What shapes a nanobody's fit to a peptidoglycan binding-like domain

The target is a peptidoglycan binding-like domain-containing protein from Streptomyces: MTAGLAAATLVAGLGITAATATPAAAASWCNTTIGLFTNGGDHNLAQIPAYNSSLNCITARGATSSAVGAIQRSLRYCHGRTSVAVDNNFGAITERELKVVQRQLGLDDDGVYGPNTRDRLRWRGSEGVCGTLP
The starting binder is a nanobody of 113 residues: QVQLVESGGGLVQPGRSLRLSCAASGYTISIFVMAWYRQAPGKQRELVASISSRGRTKYADSVKGRFTISRDNGKNTVYLQMNSLKPEDTAVYYCNVNRDDYWGQGTQVTVSS

This is the structural model for those sequences.
Amino acid sequence: MTAGLAAATLVAGLGITAATATPAAAASWCNTTIGLFTNGGDHNLAQIPAYNSSLNCITARGATSSAVGAIQRSLRYCHGRTSVAVDNNFGAITERELKVVQRQLGLDDDGVYGPNTRDRLRWRGSEGVCGTLP
Amino acid sequence: QVQLVESGGGLVQPGRSLRLSCAASGYTISIFVMAWYRQAPGKQRELVASISSRGRTKYADSVKGRFTISRDNGKNTVYLQMNSLKPEDTAVYYCNVNRDDYWGQGTQVTVSS
Repeated sequence: MTAGLAAATLVAGLGITAATATPAAAASWCNTTIGLFTNGGDHNLAQIPAYNSSLNCITARGATSSAVGAIQRSLRYCHGRTSVAVDNNFGAITERELKVVQRQLGLDDDGVYGPNTRDRLRWRGSEGVCGTLP
Repeated sequence: QVQLVESGGGLVQPGRSLRLSCAASGYTISIFVMAWYRQAPGKQRELVASISSRGRTKYADSVKGRFTISRDNGKNTVYLQMNSLKPEDTAVYYCNVNRDDYWGQGTQVTVSS
């Protein structure tokens, strides 16, 4: 069964298994947002991608969630990427435009949202202000 | 490293009061919006109250008139005074400074007959 293979399960044992869930990225996919206040404005509340209560999540092409919508609002309204629709679907246009913004911000332009991109994006908040997280 | 430590929760009867504290370290809170959130079992964490660096306050409709947020920048601490508590206020309460993926344990408030 576990047959001494070094891989899948023993990792397997499972309190054990969490570490080997196999993805190189290690982070969960963002599936929701949390309202947080940005720099700029007085009370600028923005929705920030999250997995449960964690901001340490990723998302990329193929995802559908409110986290994707938050990213799309950032790209469209705060970074001038007006070809991006805010439709909660991380499609080819969203990926392409994220790469453009990542490059403009001095990040690796891999088209994958994660904590490094989170920290550099400007987020559109409730006051209509675009600001970074503090 | 930024740390936020919530305290002051407890079990109380409806109509009573509690005062929550959130002590921050590794951060100077004076330049940030500080906020209290709460999360009841099976529900999403929701914003309860916020206070801007300029001292302006905002409240969720469900707590307006009963809760008061305040800050003491000299103690690097934010407070939530909770008056006229109701069973629906039962939740774990968290403060957050919005930069870190760092949510502490929170402090449990239980309002029950």

Residues are numbered sequentially along each chain as shown, not by an antibody scheme. Every structure, contact and outcome below is a model's prediction; nothing was measured in a laboratory.

The modelled site on the target combines a strand running from Thr32 to Phe37, where Ile34, Leu36 and Phe37 offer greasy surface, with nearby loops. Asp42 brings negative charge, His43 sits beside it, and Leu55, Leu133 and Pro134 form another largely nonpolar area, with Arg118 and Asp119 close by. In the starting pose, the binder's Val33, Ala35, Leu47 and Ser50 lay against the target's Phe37, its Arg56 paired with Asp42, and its CDR3 loop reached Pro134 and Leu55. Mutants were made one after another, each from the best sequence so far, called the parent sequence.

The first mutant carried Lys58→Thr in CDR2 and Asn96→Ser in CDR3. It was much less likely to bind, by the model, so the parent sequence stayed. Lys58 had rested against the target's His43, while Asn96 only grazed Leu36. The mutant had no reliable pose from which to read new contacts. Threonine is shorter than lysine and uncharged, which may have cost reach at position 58, though the two swaps were not separated.

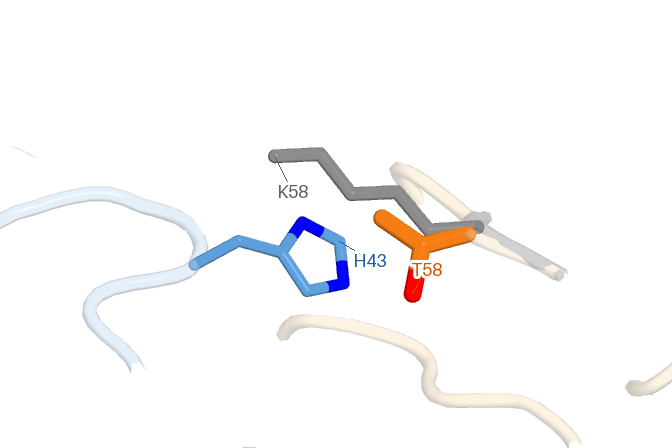
Lys58→Thr laid onto the earlier design's pose, near the target's His43, with the old side chain gray, the new one orange and target residues blue. In every panel, a dashed line is a polar contact in that particular model; some don't hold up in repeat predictions, and the text doesn't count them.

Next came two CDR3 swaps, Val97→Ile and Asp101→Gln. This mutant ranked worse than the parent sequence, which was kept. Asp101 had hydrogen-bonded to the target's Ser54 and Asn56 and to the backbone of Leu55; Gln101 held no lasting contact. Val97 had made only slight contact with Pro134, and Ile97 made none that persisted. Glutamine is longer than aspartate and lacks its charge, so it was probably a poor stand-in.

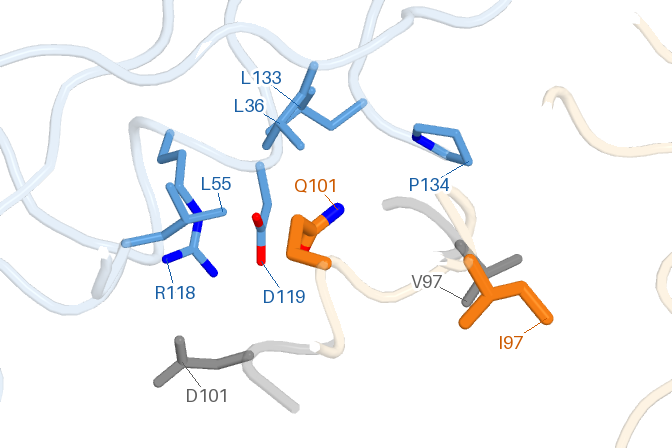
Asp101→Gln and Val97→Ile, with the old binder laid onto the new pose, near the target's Leu36, Leu55, Arg118, Asp119, Leu133 and Pro134.

Ser50→Phe in CDR2 was then paired with Arg99→Val in CDR3. The predicted effect was strongly negative, and the parent sequence did not change. Ser50 had touched the target's Phe37 and hydrogen-bonded to His43, and Arg99 had lain against Pro134. With the new pair, the model could not place the binder dependably. A likely reason is size: phenylalanine is far bulkier than the small serine it replaced.

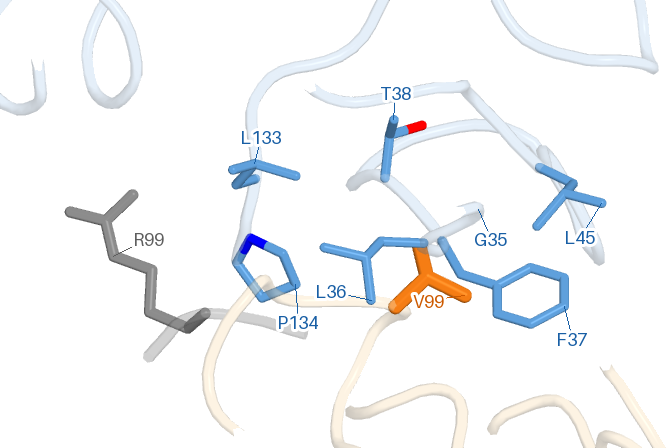
Arg99→Val laid onto the earlier design's pose, near the target's Gly35, Leu36, Phe37, Thr38, Leu45, Leu133 and Pro134.

Two CDR1 swaps followed, Phe32→Gln and Val33→Asp. The mutant was expected to be a much weaker binder, and it was set aside. Phe32 had covered part of the target's Pro134, and Val33 had sat against Phe37. Both swaps replaced nonpolar side chains with polar ones, and no trustworthy pose came back. Putting a charged aspartate where valine had met an aromatic ring plausibly did harm, but the glutamine may have contributed too.

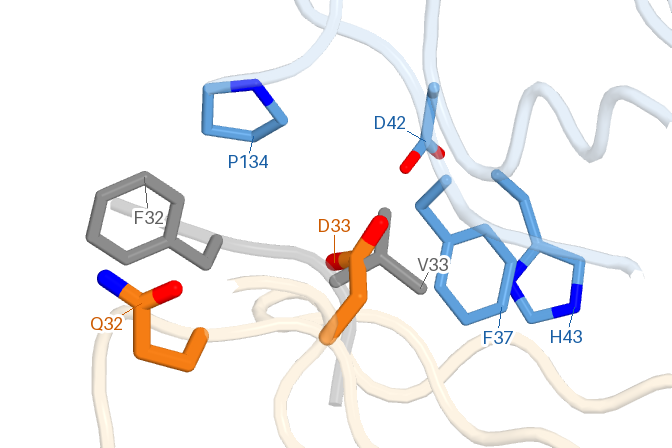
Val33→Asp and Phe32→Gln, near the target's Phe37, Asp42, His43 and Pro134.

The next mutant joined Ile51→Leu in CDR2 to Asp100→Phe in CDR3. It ranked better and became the new parent sequence. Asp100 had made only marginal contact with the target's Leu55, whereas Phe100 lay against Leu36, Leu55, Arg118 and Leu133. Residue 51 touched His43 lightly before and after. Elsewhere, Lys58 gained hydrogen bonds to Ser126 and to the backbone of His43, while Phe32 let go of Pro134. A large aromatic side chain probably suits this mostly nonpolar patch better than a charged one.

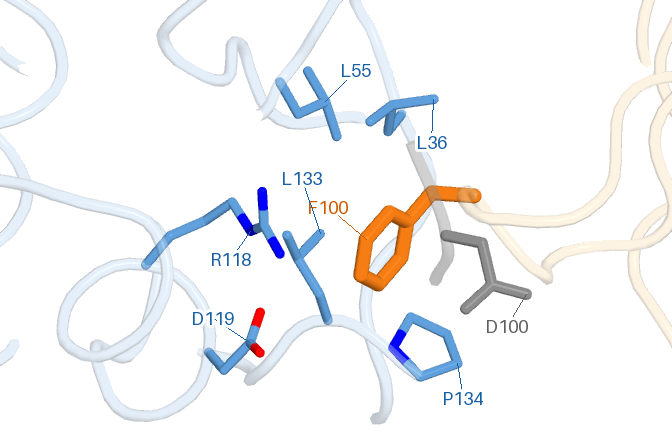
Asp100→Phe, near the target's Leu36, Leu55, Arg118, Asp119, Leu133 and Pro134.

Arg54→Asn in CDR2 was tried together with Phe100→Tyr in CDR3. By the model this mutant was less likely to bind, and the parent sequence remained in place. Tyr100 kept Leu55, Arg118 and Leu133 and gained a hydrogen bond to the target's Asp119, but lost Leu36. Asn54 still touched and hydrogen-bonded to Asp42, yet the salt bridge made by Arg54 was gone. Losing that positive charge may have outweighed the gains, which included new contact between Arg56 and His43.

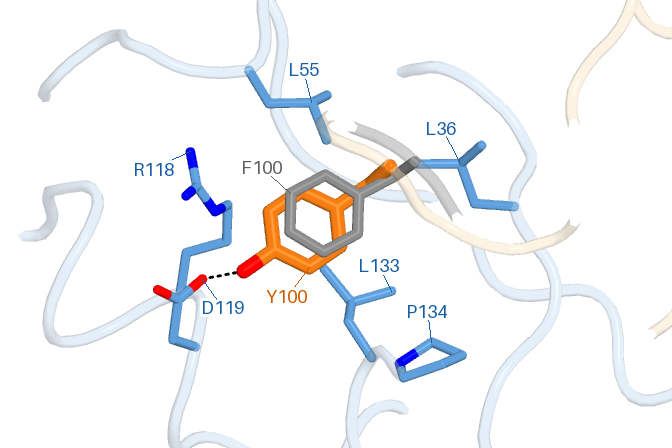
Phe100→Tyr, near the target's Leu36, Leu55, Arg118, Asp119, Leu133 and Pro134.

Lys58→Arg in CDR2 then went in with Asn98→Gly in CDR3. The predicted effect was strongly positive, and this mutant became the parent sequence. Arg58 kept the hydrogen bond to the target's Ser126 and moved from His43 to Leu45. Gly98 gave up its predecessor's contact with Phe37 and only brushed Pro134. Meanwhile Phe100 gained both packing and a backbone-to-backbone hydrogen bond with Pro134, and Trp103 took over contact with Leu36 as Phe100 left it. The small glycine may have given the loop room to settle, but the pair was never split.

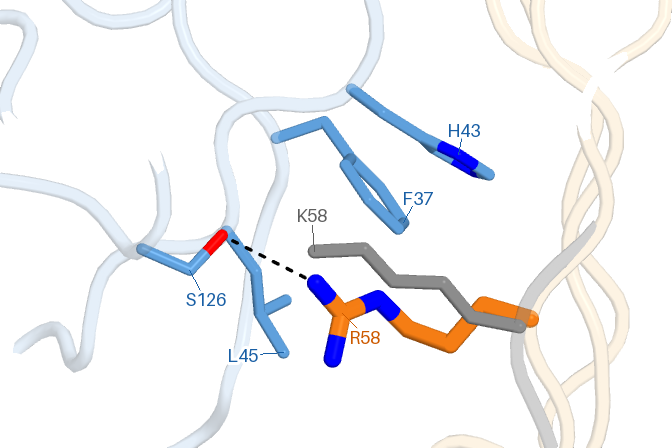
Lys58→Arg, near the target's Phe37, His43, Leu45 and Ser126.

Two CDR3 swaps came next, Gly98→Leu and Phe100→Trp. The mutant ranked worse, so neither was carried forward. On contacts alone this is puzzling: Trp100 kept all the target residues Phe100 had touched, added Leu36, and hydrogen-bonded to the backbone of Pro134 in place of the earlier backbone-to-backbone bond. Leu98 made the same faint contact with Pro134 as Gly98. The contacts do not explain the drop; the added bulk at both positions is one possible cause.

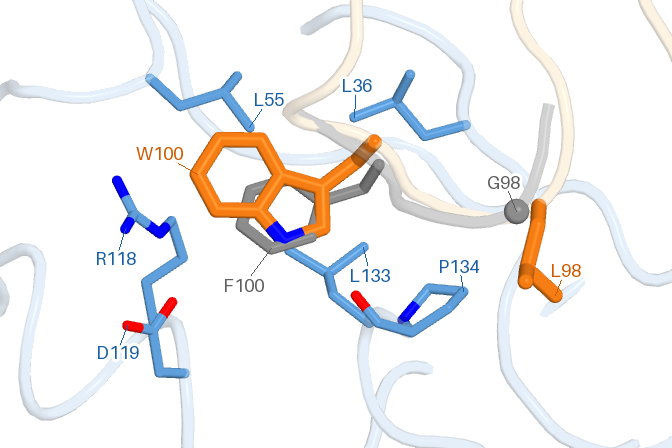
Phe100→Trp and Gly98→Leu, near the target's Leu36, Leu55, Arg118, Asp119, Leu133 and Pro134.

In CDR2, Arg56→Val was combined with Arg58→Gly. This was expected to be a weaker binder, and the parent sequence stood. Arg56 had formed a salt bridge with the target's Asp42; Val56 rested on His43 instead. Arg58 had held Leu45 and Ser126, while Gly58 just grazed His43. Phe100 also lost its backbone bond to Pro134. Removing two positive charges beside an acidic residue is a reasonable explanation.

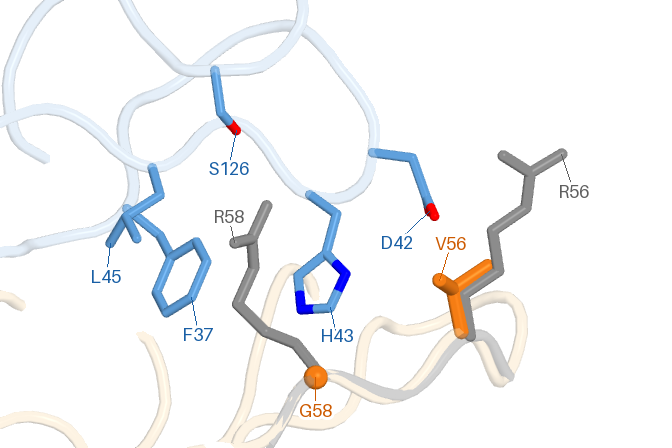
Arg56→Val and Arg58→Gly, near the target's Phe37, Asp42, His43, Leu45 and Ser126.

Ala35→Val in CDR1 was paired with Leu51→Gln in CDR2. The mutant ranked far worse and was dropped. Directly, little changed: residue 35 still lay against the target's Phe37, and residue 51 still touched His43 weakly. The losses were elsewhere, in backbone hydrogen bonds from Arg45 to Ser53 and between Phe100 and Pro134, and in Trp103's contact with Leu36. Valine's extra size or glutamine's polarity may have disturbed the fit, but the contacts cannot say which.

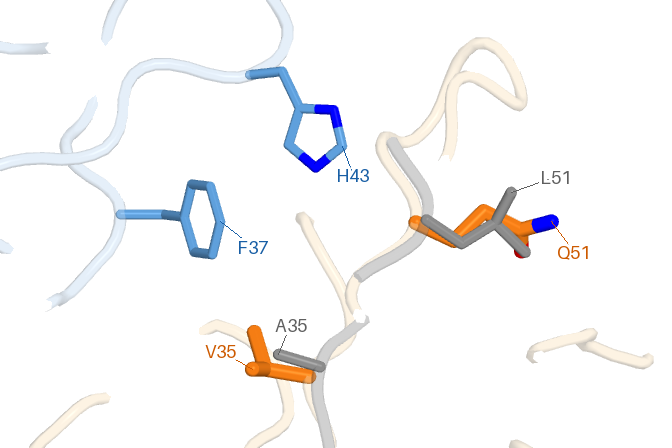
Ala35→Val and Leu51→Gln, near the target's Phe37 and His43.

Ser50→Leu and Arg54→His, both in CDR2, came next. The model made this mutant much less likely to bind, leaving the parent sequence as it was. Ser50 had touched the target's Phe37 and His43 and hydrogen-bonded to the latter, and Arg54 had paired with Asp42. No dependable pose remained to show what replaced them. Leucine is larger than serine and cannot hydrogen-bond through its side chain, a plausible handicap here.

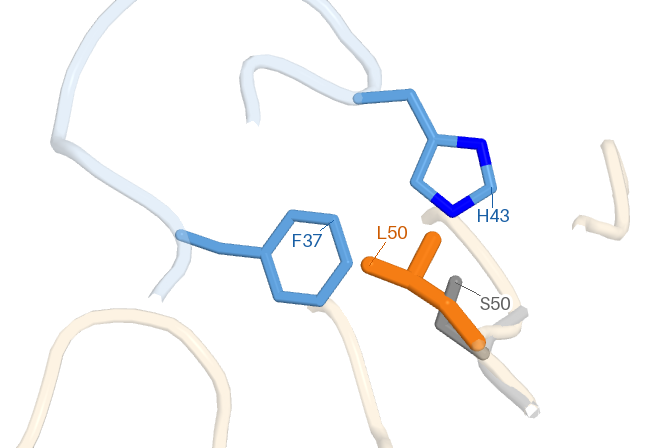
Ser50→Leu laid onto the earlier design's pose, near the target's Phe37 and His43.

Gly98→Lys and Phe100→Ser then changed CDR3. The predicted effect was negative, and large; the parent sequence was retained. Phe100 had covered Leu55, Arg118, Leu133 and Pro134 on the target, and Gly98 had barely met Pro134. The model gave no pose worth reading for the mutant. Serine is too small and polar to replace phenylalanine's broad nonpolar surface, though Lys98 may share the blame.

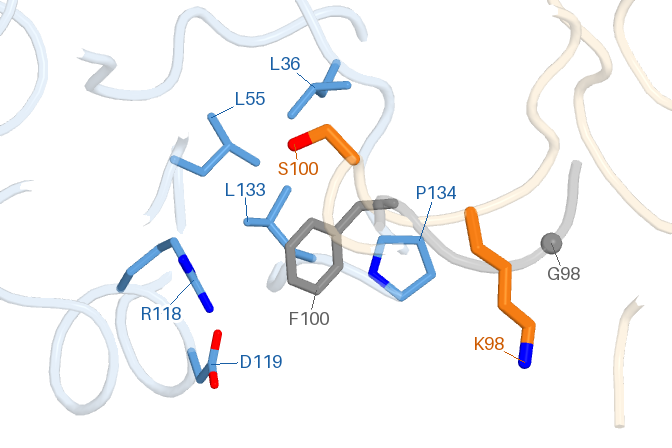
Phe100→Ser and Gly98→Lys laid onto the earlier design's pose, near the target's Leu36, Leu55, Arg118, Asp119, Leu133 and Pro134.

Leu51→Ile in CDR2 was joined by Gly98→Glu in CDR3. It ranked far below the parent sequence and was not kept. Both original residues had made only slight contacts, Leu51 with the target's His43 and Gly98 with Pro134, and the mutant's placement was too uncertain to compare. Glutamate brings both bulk and negative charge to a position held by glycine, which may be the larger disturbance.

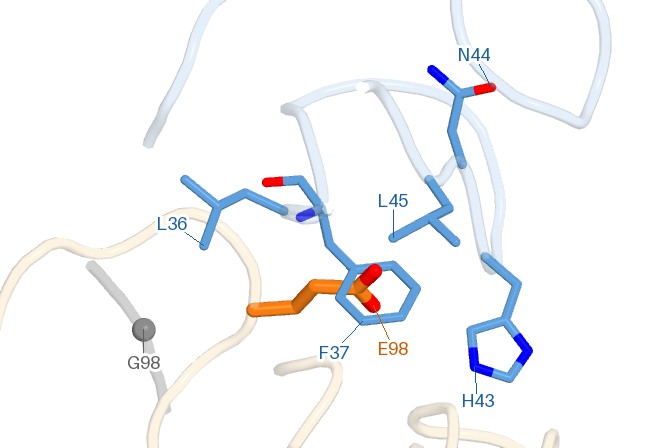
Gly98→Glu laid onto the earlier design's pose, near the target's Leu36, Phe37, His43, Asn44 and Leu45.

Arg58→Leu in CDR2 was combined with Gly98→Asn in CDR3. This was expected to be a much weaker binder, so the parent sequence held. Leu58 lost both the contact with the target's Leu45 and the hydrogen bond to Ser126, keeping only a light touch on His43. Asn98 rested more fully on Pro134, but Phe100 lost its backbone bond to that residue. Leucine's lack of a polar group plausibly mattered at position 58.

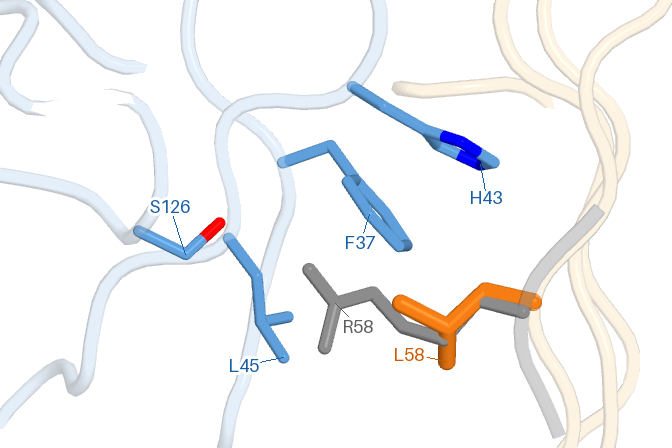
Arg58→Leu, near the target's Phe37, His43, Leu45 and Ser126.

Ser53→Tyr and Arg54→Leu, neighbors in CDR2, followed. The mutant ranked worse and went no further. Tyr53 met the target's Asp42 as faintly as Ser53 had. Leu54 still lay against Asp42 and made a hydrogen bond to it through its own backbone, but the salt bridge disappeared, as did Phe100's backbone bond to Pro134. An uncharged leucine cannot replace arginine's attraction to an acidic residue, the likeliest reason.

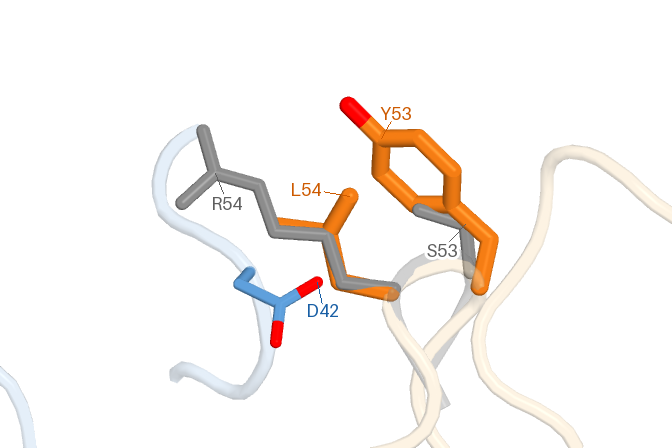
Arg54→Leu and Ser53→Tyr, near the target's Asp42.

Arg58→Asn in CDR2 was tested with Gly98→Met in CDR3. By the model, binding became much less likely, and the parent sequence was unchanged. Arg58 had reached the target's Leu45 and Ser126, while Gly98 had only skimmed Pro134. No reliable arrangement emerged for the new pair. Asparagine is polar but shorter than arginine and uncharged, so it may not have covered the same ground.

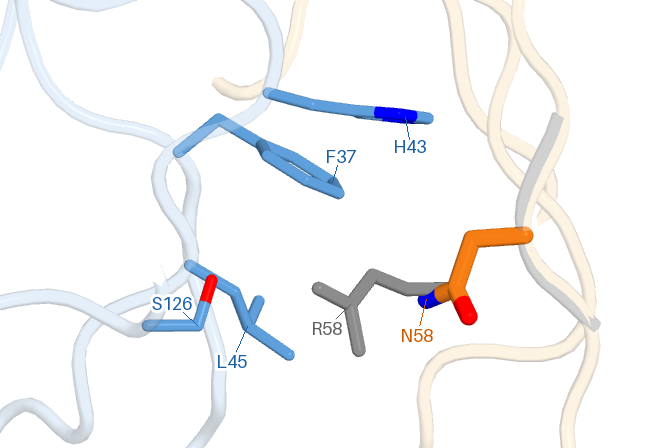
Arg58→Asn laid onto the earlier design's pose, near the target's Phe37, His43, Leu45 and Ser126.

The best design overall is therefore the mutant with Lys58→Arg and Asn98→Gly, built on the earlier Ile51→Leu and Asp100→Phe. It is predicted to be a far stronger binder than the start, with a confidently modelled interface: QVQLVESGGGLVQPGRSLRLSCAASGYTISIFVMAWYRQAPGKQRELVASLSSRGRTRYADSVKGRFTISRDNGKNTVYLQMNSLKPEDTAVYYCNVGRFDYWGQGTQVTVSS

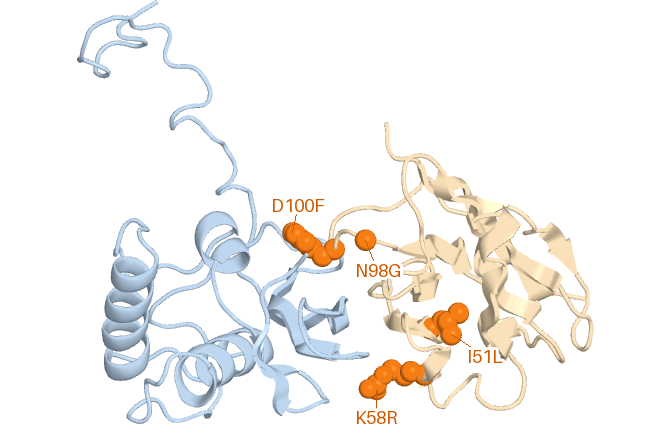
The whole final complex, with the target pale blue, the binder pale orange and the side chains that differ from the start shown as orange spheres.

What does this target want from a binder? The predictions favor a large aromatic residue at position 100, against Leu55, Arg118, Leu133 and Pro134. Phenylalanine did best there, although tyrosine, tryptophan and serine were each tried with a partner swap. Near Asp42, they favor arginine at 54 and 56: every mutant that lost either one ranked worse. Position 58 seems to want a long, positively charged side chain that can reach Ser126; threonine, glycine, leucine and asparagine all came with worse rankings.

Small residues are favored at 50, where serine meets Phe37 and His43, and at 35, beside Phe37. Val33 is best left nonpolar, and Asp101 looked useful in the starting design. Glycine at 98 accompanied the largest gain, and leucine, lysine, glutamate, asparagine and methionine all appeared in mutants that ranked worse. Since every mutant carried two swaps, these remain leanings rather than isolated effects. The things to avoid are bulk at 50, lost positive charge near Asp42, and the assumption that more contacts mean a better design: the tryptophan mutant kept its contacts and still ranked worse.